The target was the bacterial virulence-regulating transcriptional regulator VirS, of the AraC/XylS family.

Target sequence: MDHRLAGRPIDHADPETKRIATKYLESQYLPSDATLSERVVGLARRLLPTGQCSAEAIADQLDMHPRTLQRRLAAEGLRCHDLIERERRAQAARYLAQPGLYLSQIAVLLGYSEQSALNRSCRRWFGMTPRQYRAYGRVSGR

Starting minibinder sequence: NEENDGVSKEERREHRLQRKAHHQVLAEIKRKGLTTKKEINAATERIAAQNGMSPQRTRDLKRMIRIALAMQ

Computed backbone of the complex, before any changes:
Amino acid sequence: MDHRLAGRPIDHADPETKRIATKYLESQYLPSDATLSERVVGLARRLLPTGQCSAEAIADQLDMHPRTLQRRLAAEGLRCHDLIERERRAQAARYLAQPGLYLSQIAVLLGYSEQSALNRSCRRWFGMTPRQYRAYGRVSGR
Amino acid sequence: NEENDGVSKEERREHRLQRKAHHQVLAEIKRKGLTTKKEINAATERIAAQNGMSPQRTRDLKRMIRIALAMQ
Repeated sequence: MDHRLAGRPIDHADPETKRIATKYLESQYLPSDATLSERVVGLARRLLPTGQCSAEAIADQLDMHPRTLQRRLAAEGLRCHDLIERERRAQAARYLAQPGLYLSQIAVLLGYSEQSALNRSCRRWFGMTPRQYRAYGRVSGR
Repeated sequence: NEENDGVSKEERREHRLQRKAHHQVLAEIKRKGLTTKKEINAATERIAAQNGMSPQRTRDLKRMIRIALAMQ
């Protein structure tokens, strides 16, 4: 923190935190030209860490009845649950690559009600526990 | 012991507490448009206190909030 600029108030805020928080707030708006499936994935990304990511919650955010959402996605050959699972898997891979996160913290960030749910999901997605997946990534990253 | 038996009652309770506070902080950041470290830390500390969290868990919550914001 450089305080050499006399006569100018120095913001004590971490500039990186301001940048990250601003980008997070901007990400809370859907692009105006997004397809329905893109809007669903974007909402899943935002709702997962809240623990409240469901087809019902996504439909509510879209101002749409859940049956209408399901019908429109089905017309595209998609299911809301599958889009949510795909996004959760992608976020899990990103968090597991972070060396400073405990598995319990990753479960919170993914919106799981308990850590055992993360373990079950990783076995389903990757064929291994989150601990094993993380160890495998360390070997590969050399 | 088996992997499923490695999660204690204390760990499950800690997970629920951390998850609740984490959700509340993110909701407040969105609702109030908080962007500065001072604002975010103040909201985090207030919410952590409301949930009876220790100073150590409050520091951990601050780190997790920063990660959640950065990974979006």

All structures and effects on binding were computed, and none was measured.

The first design put glutamine in place of Leu69, in the binder's third helix. The starting sequence, which served as the template, had no reliable placement on VirS, so the leucine had no assignable partners. As modeled, the mutation appeared to impair binding. The variant could not be placed reliably either, leaving no contacts to explain the loss, and leucine was kept.

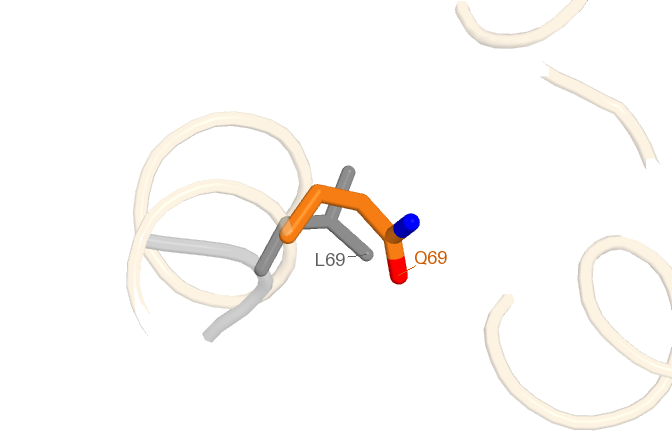
Glutamine (orange) in place of binder Leu69 (gray), with the old binder overlaid on the new pose; target residues, blue in close-ups, are too distant to appear. The close-ups each come from a single predicted structure, whose polar contacts are dashed; the text goes by what most predictions agree on, which may be fewer bonds.

The second design had asparagine in place of Glu3, a residue in the binder's N-terminal loop whose contacts were likewise undefined. The prediction for this mutation was essentially unaltered binding. Exchanging a negative charge for a shorter, neutral amide left the binder's position uncertain, and the template stayed the same.

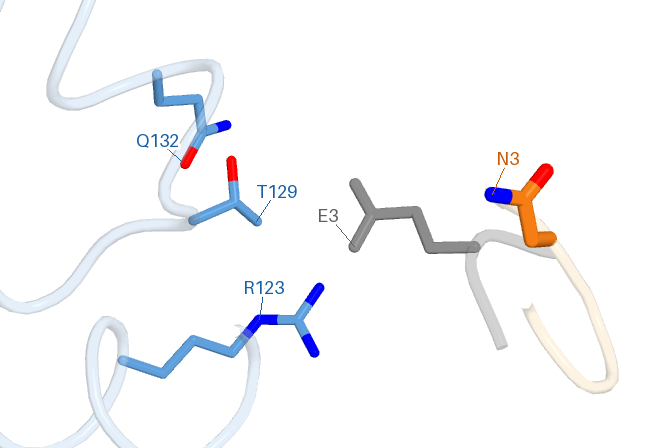
Asparagine in place of binder Glu3, with target residues Arg123, Thr129 and Gln132.

Aspartate in place of Glu3 shortened the same loop side chain while preserving its charge. Following this mutation, the binder was predicted to bind about as strongly as before. No dependable arrangement of the two proteins emerged, and the mutation was not carried forward.

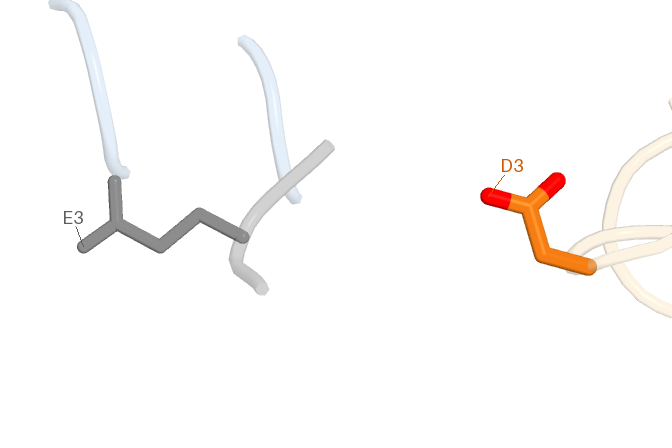
Aspartate in place of binder Glu3, with the old binder overlaid on the new pose and no target residue in range.

Tyrosine in place of Asp60 introduced an aromatic ring into the binder's third helix, where the small acid had no established partner. For this design, the computed association was disfavored relative to the template. Its placement remained unresolved, so the loss could not be traced to any interaction, and aspartate stayed.

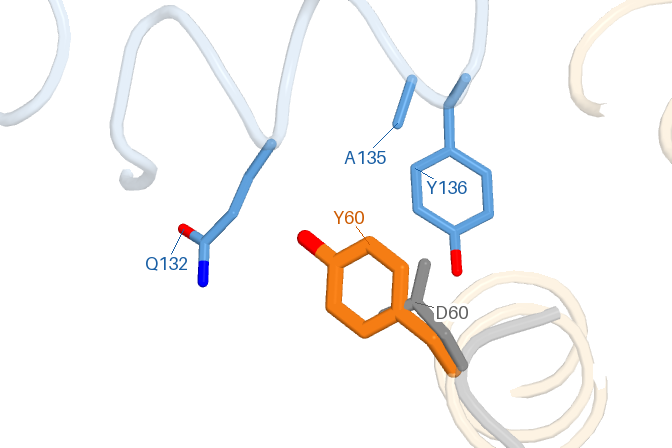
Tyrosine in place of binder Asp60, with the old binder overlaid on the new pose beside target Gln132, Ala135 and Tyr136.

Leucine in place of Glu3 made that loop position, still without known contacts, hydrophobic. Carrying it, the binder was predicted to attach with about equal firmness. It again lacked a settled position and was set aside. The similar results with asparagine, aspartate and leucine suggested that this side chain mattered little in the starting binder.

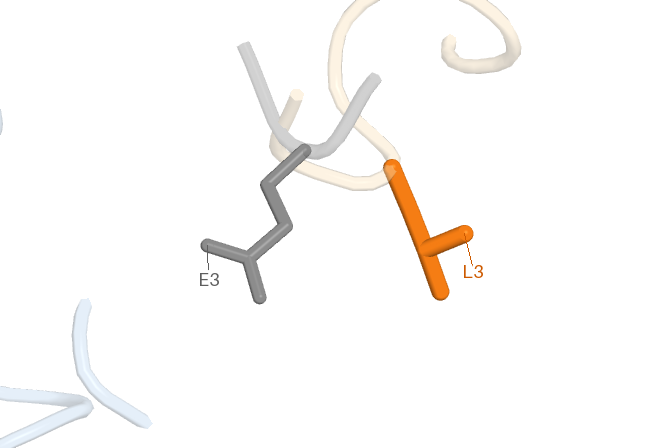
Leucine in place of binder Glu3, with the old binder overlaid on the new pose and no target residue nearby.

Glutamine in place of Met71 put an amide near the end of the binder's third helix, where methionine had no assignable contacts. This mutation was expected to improve binding greatly. The binder now took up a defined position, with its Gln71 lying against target Arg45 and hydrogen bonding to target Tyr95. Glutamine has roughly methionine's reach but can both donate and accept hydrogen bonds, which probably suited this polar patch and helped anchor the helix. The design became the template.

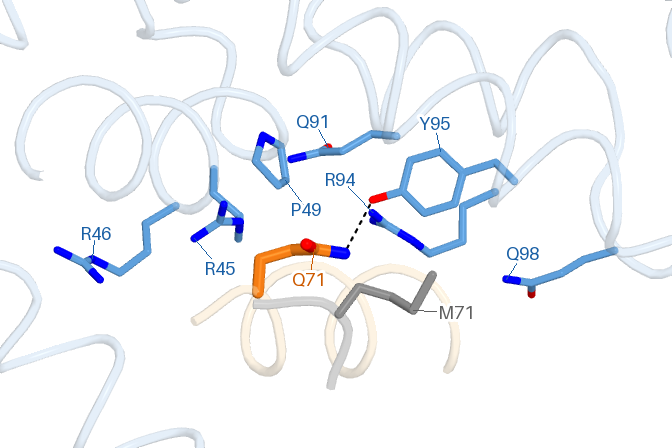
Glutamine in place of binder Met71, among target residues including Arg45, Gln91 and Tyr95.

The next design had lysine in place of Leu26, a residue of the binder's first helix that rested against target Thr50. In the model, this appeared to impair binding severely, and the binder lost its defined position. Leucine can cover threonine's methyl group, whereas lysine probably brought a charge into a site too enclosed to accommodate it. Leucine was retained.

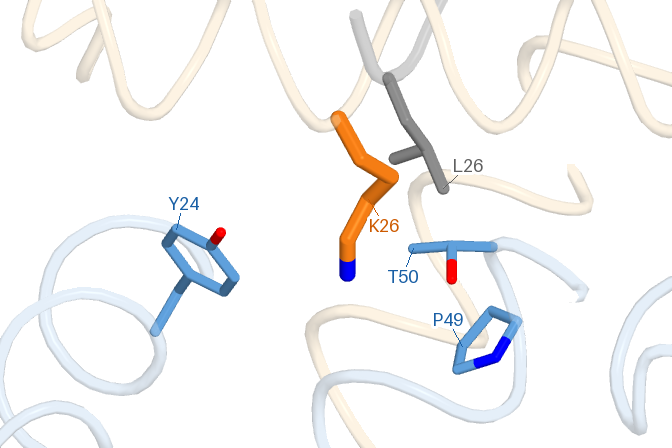
Lysine in place of binder Leu26, with target Tyr24, Pro49 and Thr50.

Glutamine in place of Gly6 added a side chain where the binder's N-terminal loop only grazed target Arg131. The computed result was impaired binding. The glutamine found no lasting partner; elsewhere, binder Lys30 came against target Gln28, while binder His15 lost its hydrogen bond to the backbone of target Ser104. The loop may have depended on glycine's conformational freedom, and the mutation was dropped.

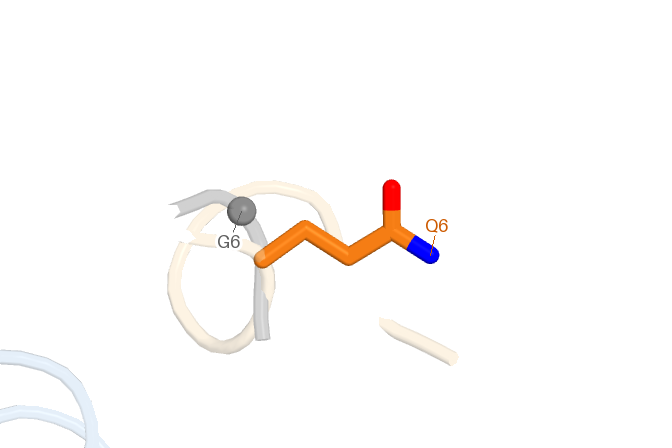
Glutamine in place of binder Gly6, with the old binder overlaid on the new pose and no target residue close enough to show.

Serine in place of Glu11 shortened a side chain in the binder's first helix that made only marginal contact with target Gln115. After this mutation, the binder was predicted to bind far more weakly. Serine made no persistent contact, and the bond from binder His15 to the backbone of target Ser104 again disappeared. These small changes did not readily explain so large a loss, although serine's lower helix propensity may have contributed. Glutamate was kept.

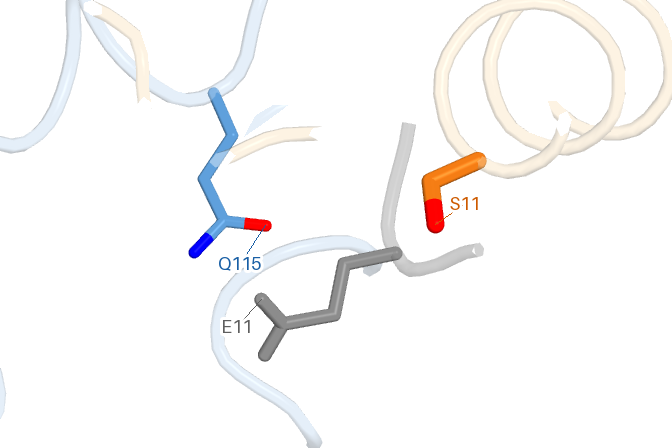
Serine in place of binder Glu11, with target Gln115.

Tryptophan in place of Ile29 enlarged a residue of the binder's first helix that lay against target Tyr24. For this binder, the modeled association was about on par with the template. Tryptophan had no stable partner, but binder Gln71 and Gln72 gained hydrogen bonds to the backbones of target Arg45 and Arg46, respectively. Meanwhile, binder His15 lost its bond to the backbone of target Ser113, binder Leu69 left target Tyr24, and binder Gln72 no longer rested on target Lys23. Gains and losses may have canceled, and the template was unchanged.

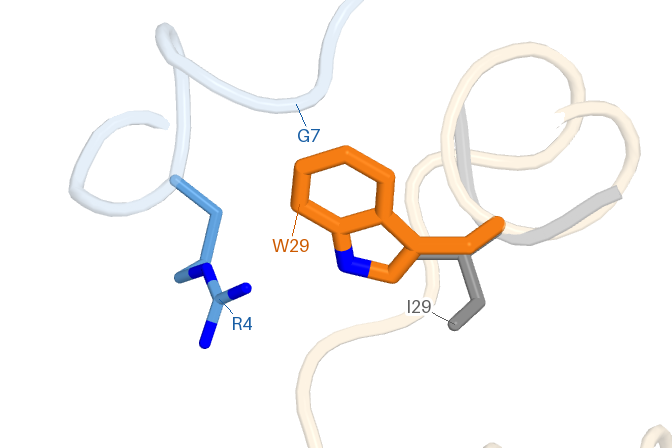
Tryptophan in place of binder Ile29, with the old binder overlaid on the new pose near target Arg4 and Gly7.

Another design had phenylalanine in place of His23, in the binder's first helix. The histidine touched target Thr50 and Gly51 and hydrogen bonded to the threonine's backbone. With phenylalanine, the binder was expected to attach less firmly. The new ring contacted both residues and target Pro49 as well, but could form no hydrogen bond. The extra packing apparently did not compensate for leaving a backbone group without its partner, and histidine stayed.

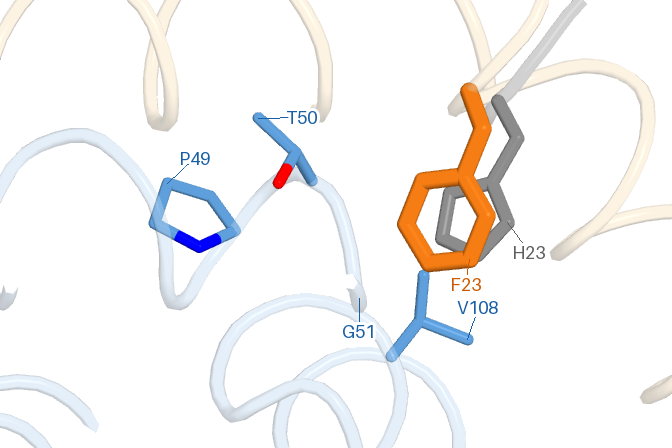
Phenylalanine in place of binder His23, with target Pro49, Thr50, Gly51 and Val108.

Tyrosine in place of Gln71 altered the residue in the binder's third helix that met target Arg45 and bonded to target Tyr95. The mutation was expected to weaken binding sharply. No reliable placement remained, and glutamine was kept. Since neither methionine nor tyrosine supported a defined complex, the site seemed to need a polar group on a slender, flexible side chain; tyrosine's hydroxyl sits at the end of a rigid ring.

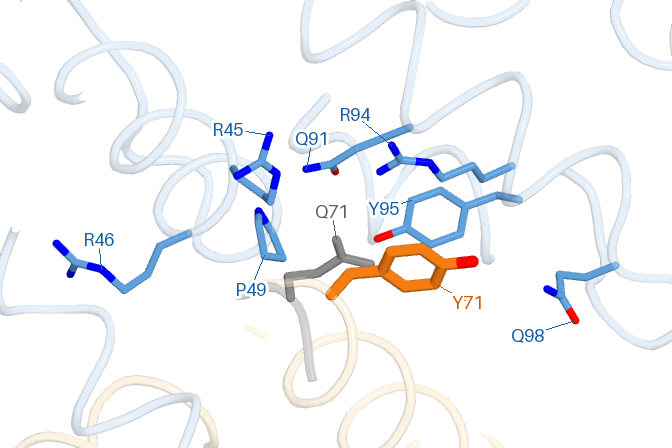
Tyrosine in place of binder Gln71, among target residues including Arg45, Gln91 and Tyr95.

Lysine in place of Arg19 conserved a positive charge in the binder's first helix, where arginine lay across target Val108 and Ser113. When modeled, the exchange appeared to impair binding. Lysine still touched the valine and bonded to the serine's backbone, while binder Glu14 and His15 gained packing against target Ser104. The contacts thus offered no clear explanation, though arginine's broad, flat guanidinium group may have fitted this surface better. Arginine was retained.

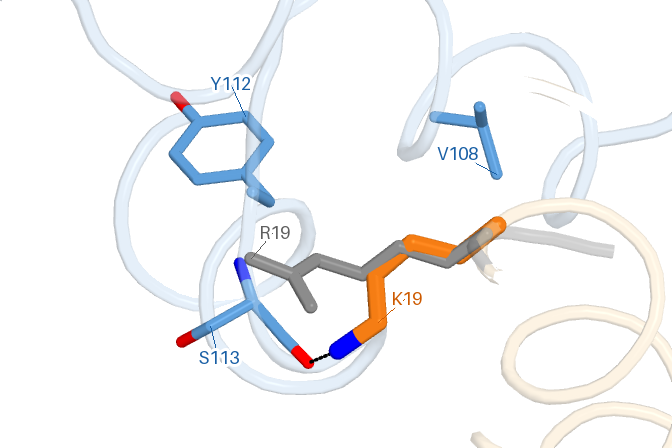
Lysine in place of binder Arg19, with target Val108, Tyr112 and Ser113.

Isoleucine in place of Leu34 moved a side-chain branch in the loop after the binder's first helix, where leucine brushed target Ala21 and Leu25. The model's output was essentially unaltered binding. Isoleucine held no consistent contact, suggesting that this peripheral position contributed little, and it was not adopted.

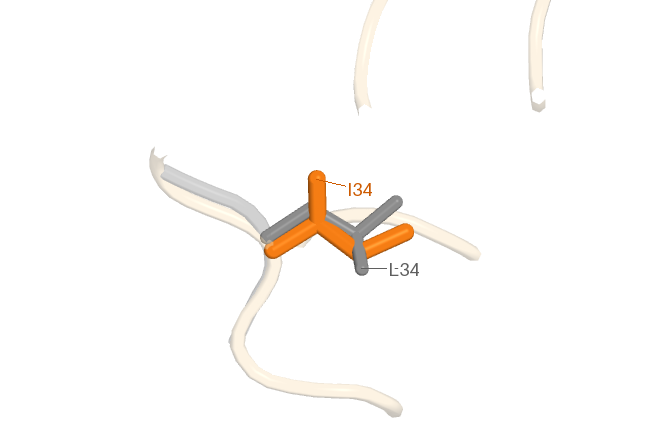
Isoleucine in place of binder Leu34, with the old binder overlaid on the new pose and no target residue within reach.

Threonine in place of Asp60 removed an acid from the binder's third helix that, in this template, both touched and hydrogen bonded to target Gln105. Following the mutation, the binder was computed to bind much more weakly, and its position became uncertain. A carboxylate is a good acceptor for glutamine's amide, and threonine probably lacked the geometry to replace it. The earlier loss with tyrosine was consistent with a preference for aspartate, although it arose before the binder had a defined position. Aspartate remained.

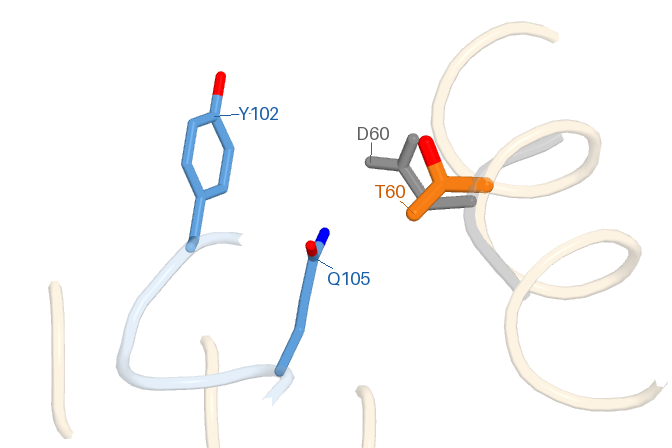
Threonine in place of binder Asp60, with target Tyr102 and Gln105.

Phenylalanine in place of His15 changed a ring in the binder's first helix. Histidine had bonded to the backbones of target Ser104, Tyr112 and Ser113 and nestled against target Ala107, Val108, Glu114 and Gln115. For this design, the predicted association was favored over the template. Phenylalanine gave up the hydrogen bonds, kept the packing partners and also lay against target Ser113. In contrast to binder position 23, filling this partly nonpolar site seemed to matter more than bonding to its backbone. The design, carrying Phe15 and Gln71, became the template.

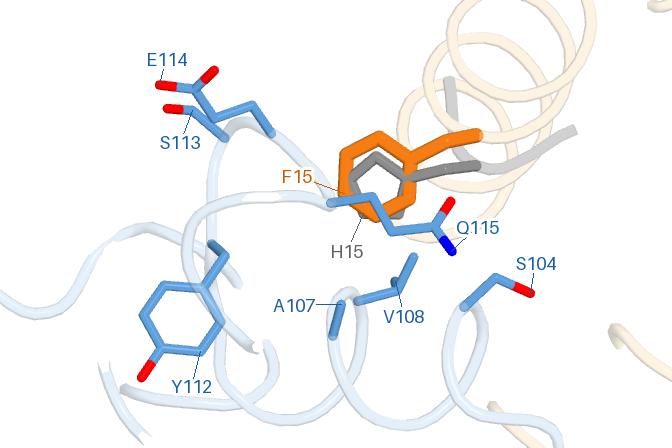
Phenylalanine in place of binder His15, among target residues including Ala107, Val108, Ser113, Glu114 and Gln115.

One turn further along the binder's helix, tyrosine in place of Gln18 replaced a side chain that scarcely reached target Ser104. Carrying this mutation, the binder was predicted to attach more firmly. Tyrosine both rested against and hydrogen bonded to target Gln105, and binder Leu69 gained contact with target Ile20. The ring and its hydroxyl probably bridged a gap that glutamine had left open. This design became the template in turn.

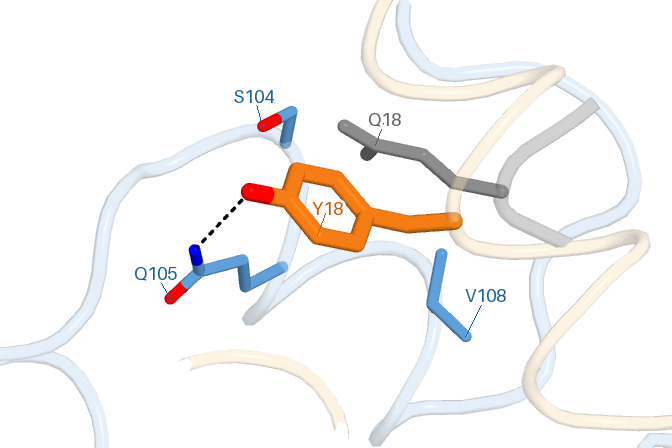
Tyrosine in place of binder Gln18, with target Ser104, Gln105 and Val108.

Valine in place of Phe15 put a small, branched side chain where the binder's ring had covered target Ala107, Val108, Ser113, Glu114 and Gln115. This was expected to weaken binding. Valine touched target Ser104, Glu114 and Gln115 but no longer reached the others. Binder Arg19 also lost a hydrogen bond to the backbone of target Tyr112, and binder Leu69 parted from target Ile20. Taken with histidine, the result suggested that the site favored size and hydrophobicity together. Phenylalanine was kept.

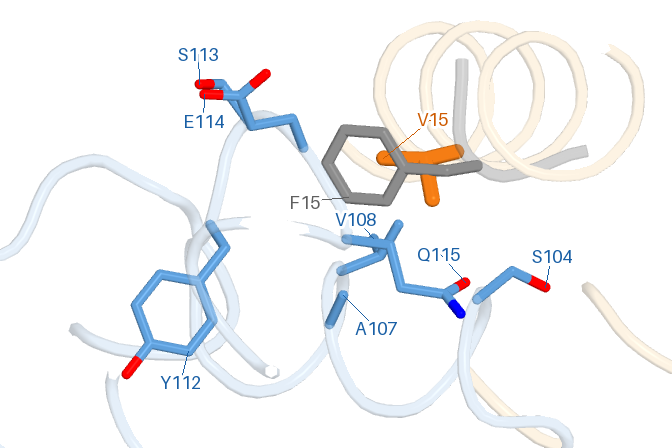
Valine in place of binder Phe15, among target residues including Ser104, Ala107, Val108, Glu114 and Gln115.

The best design overall combined phenylalanine in place of His15, tyrosine in place of Gln18 and glutamine in place of Met71. It was predicted to bind far better than the starting binder, through a confidently modeled interface.

Best design sequence: NEENDGVSKEERREFRLYRKAHHQVLAEIKRKGLTTKKEINAATERIAAQNGMSPQRTRDLKRMIRIALAQQ

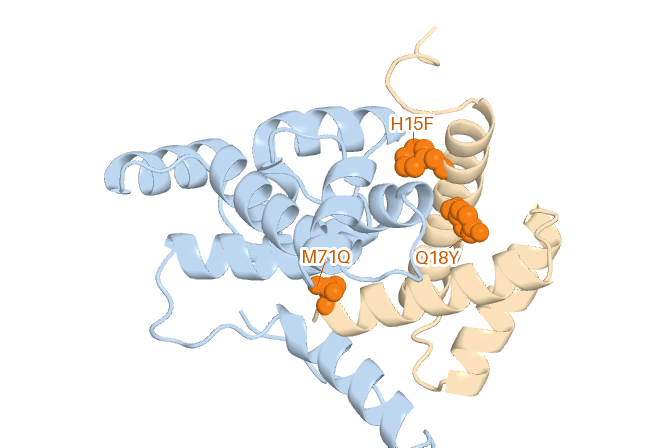
The whole final complex, with VirS in pale blue, the binder in pale orange and the side chains that differ from the start as orange spheres.

The predictions favored a binder that engaged VirS mainly through its first and third helices. On the first, they favored a large nonpolar ring at position 15 against target Ala107 and Val108, and tyrosine at 18 to reach target Gln105. Arginine was preferred at 19, beside target Val108 and the Tyr112 backbone. Target Thr50 was best met by a hydrogen-bonding histidine at 23 and a nonpolar leucine at 26.

On the third helix, the predictions favored aspartate at 60 for target Gln105, leucine at 69 beside target Ile20 and Tyr24, and above all a flexible amide at 71, which in the best design bonded to target Gln91 and Tyr95. Binder Arg63, Met64 and Ile67 also lined the interface, although alternatives there were untested.

The predictions argued against lysine at binder positions 19 or 26, valine at 15, phenylalanine at 23, threonine or tyrosine at 60, glutamine at 69, and methionine or tyrosine at 71. They also favored preserving binder Gly6 and Glu11, despite their sparse contacts when tested, whereas the mutations tried at 3, 29 and 34 made little predicted difference.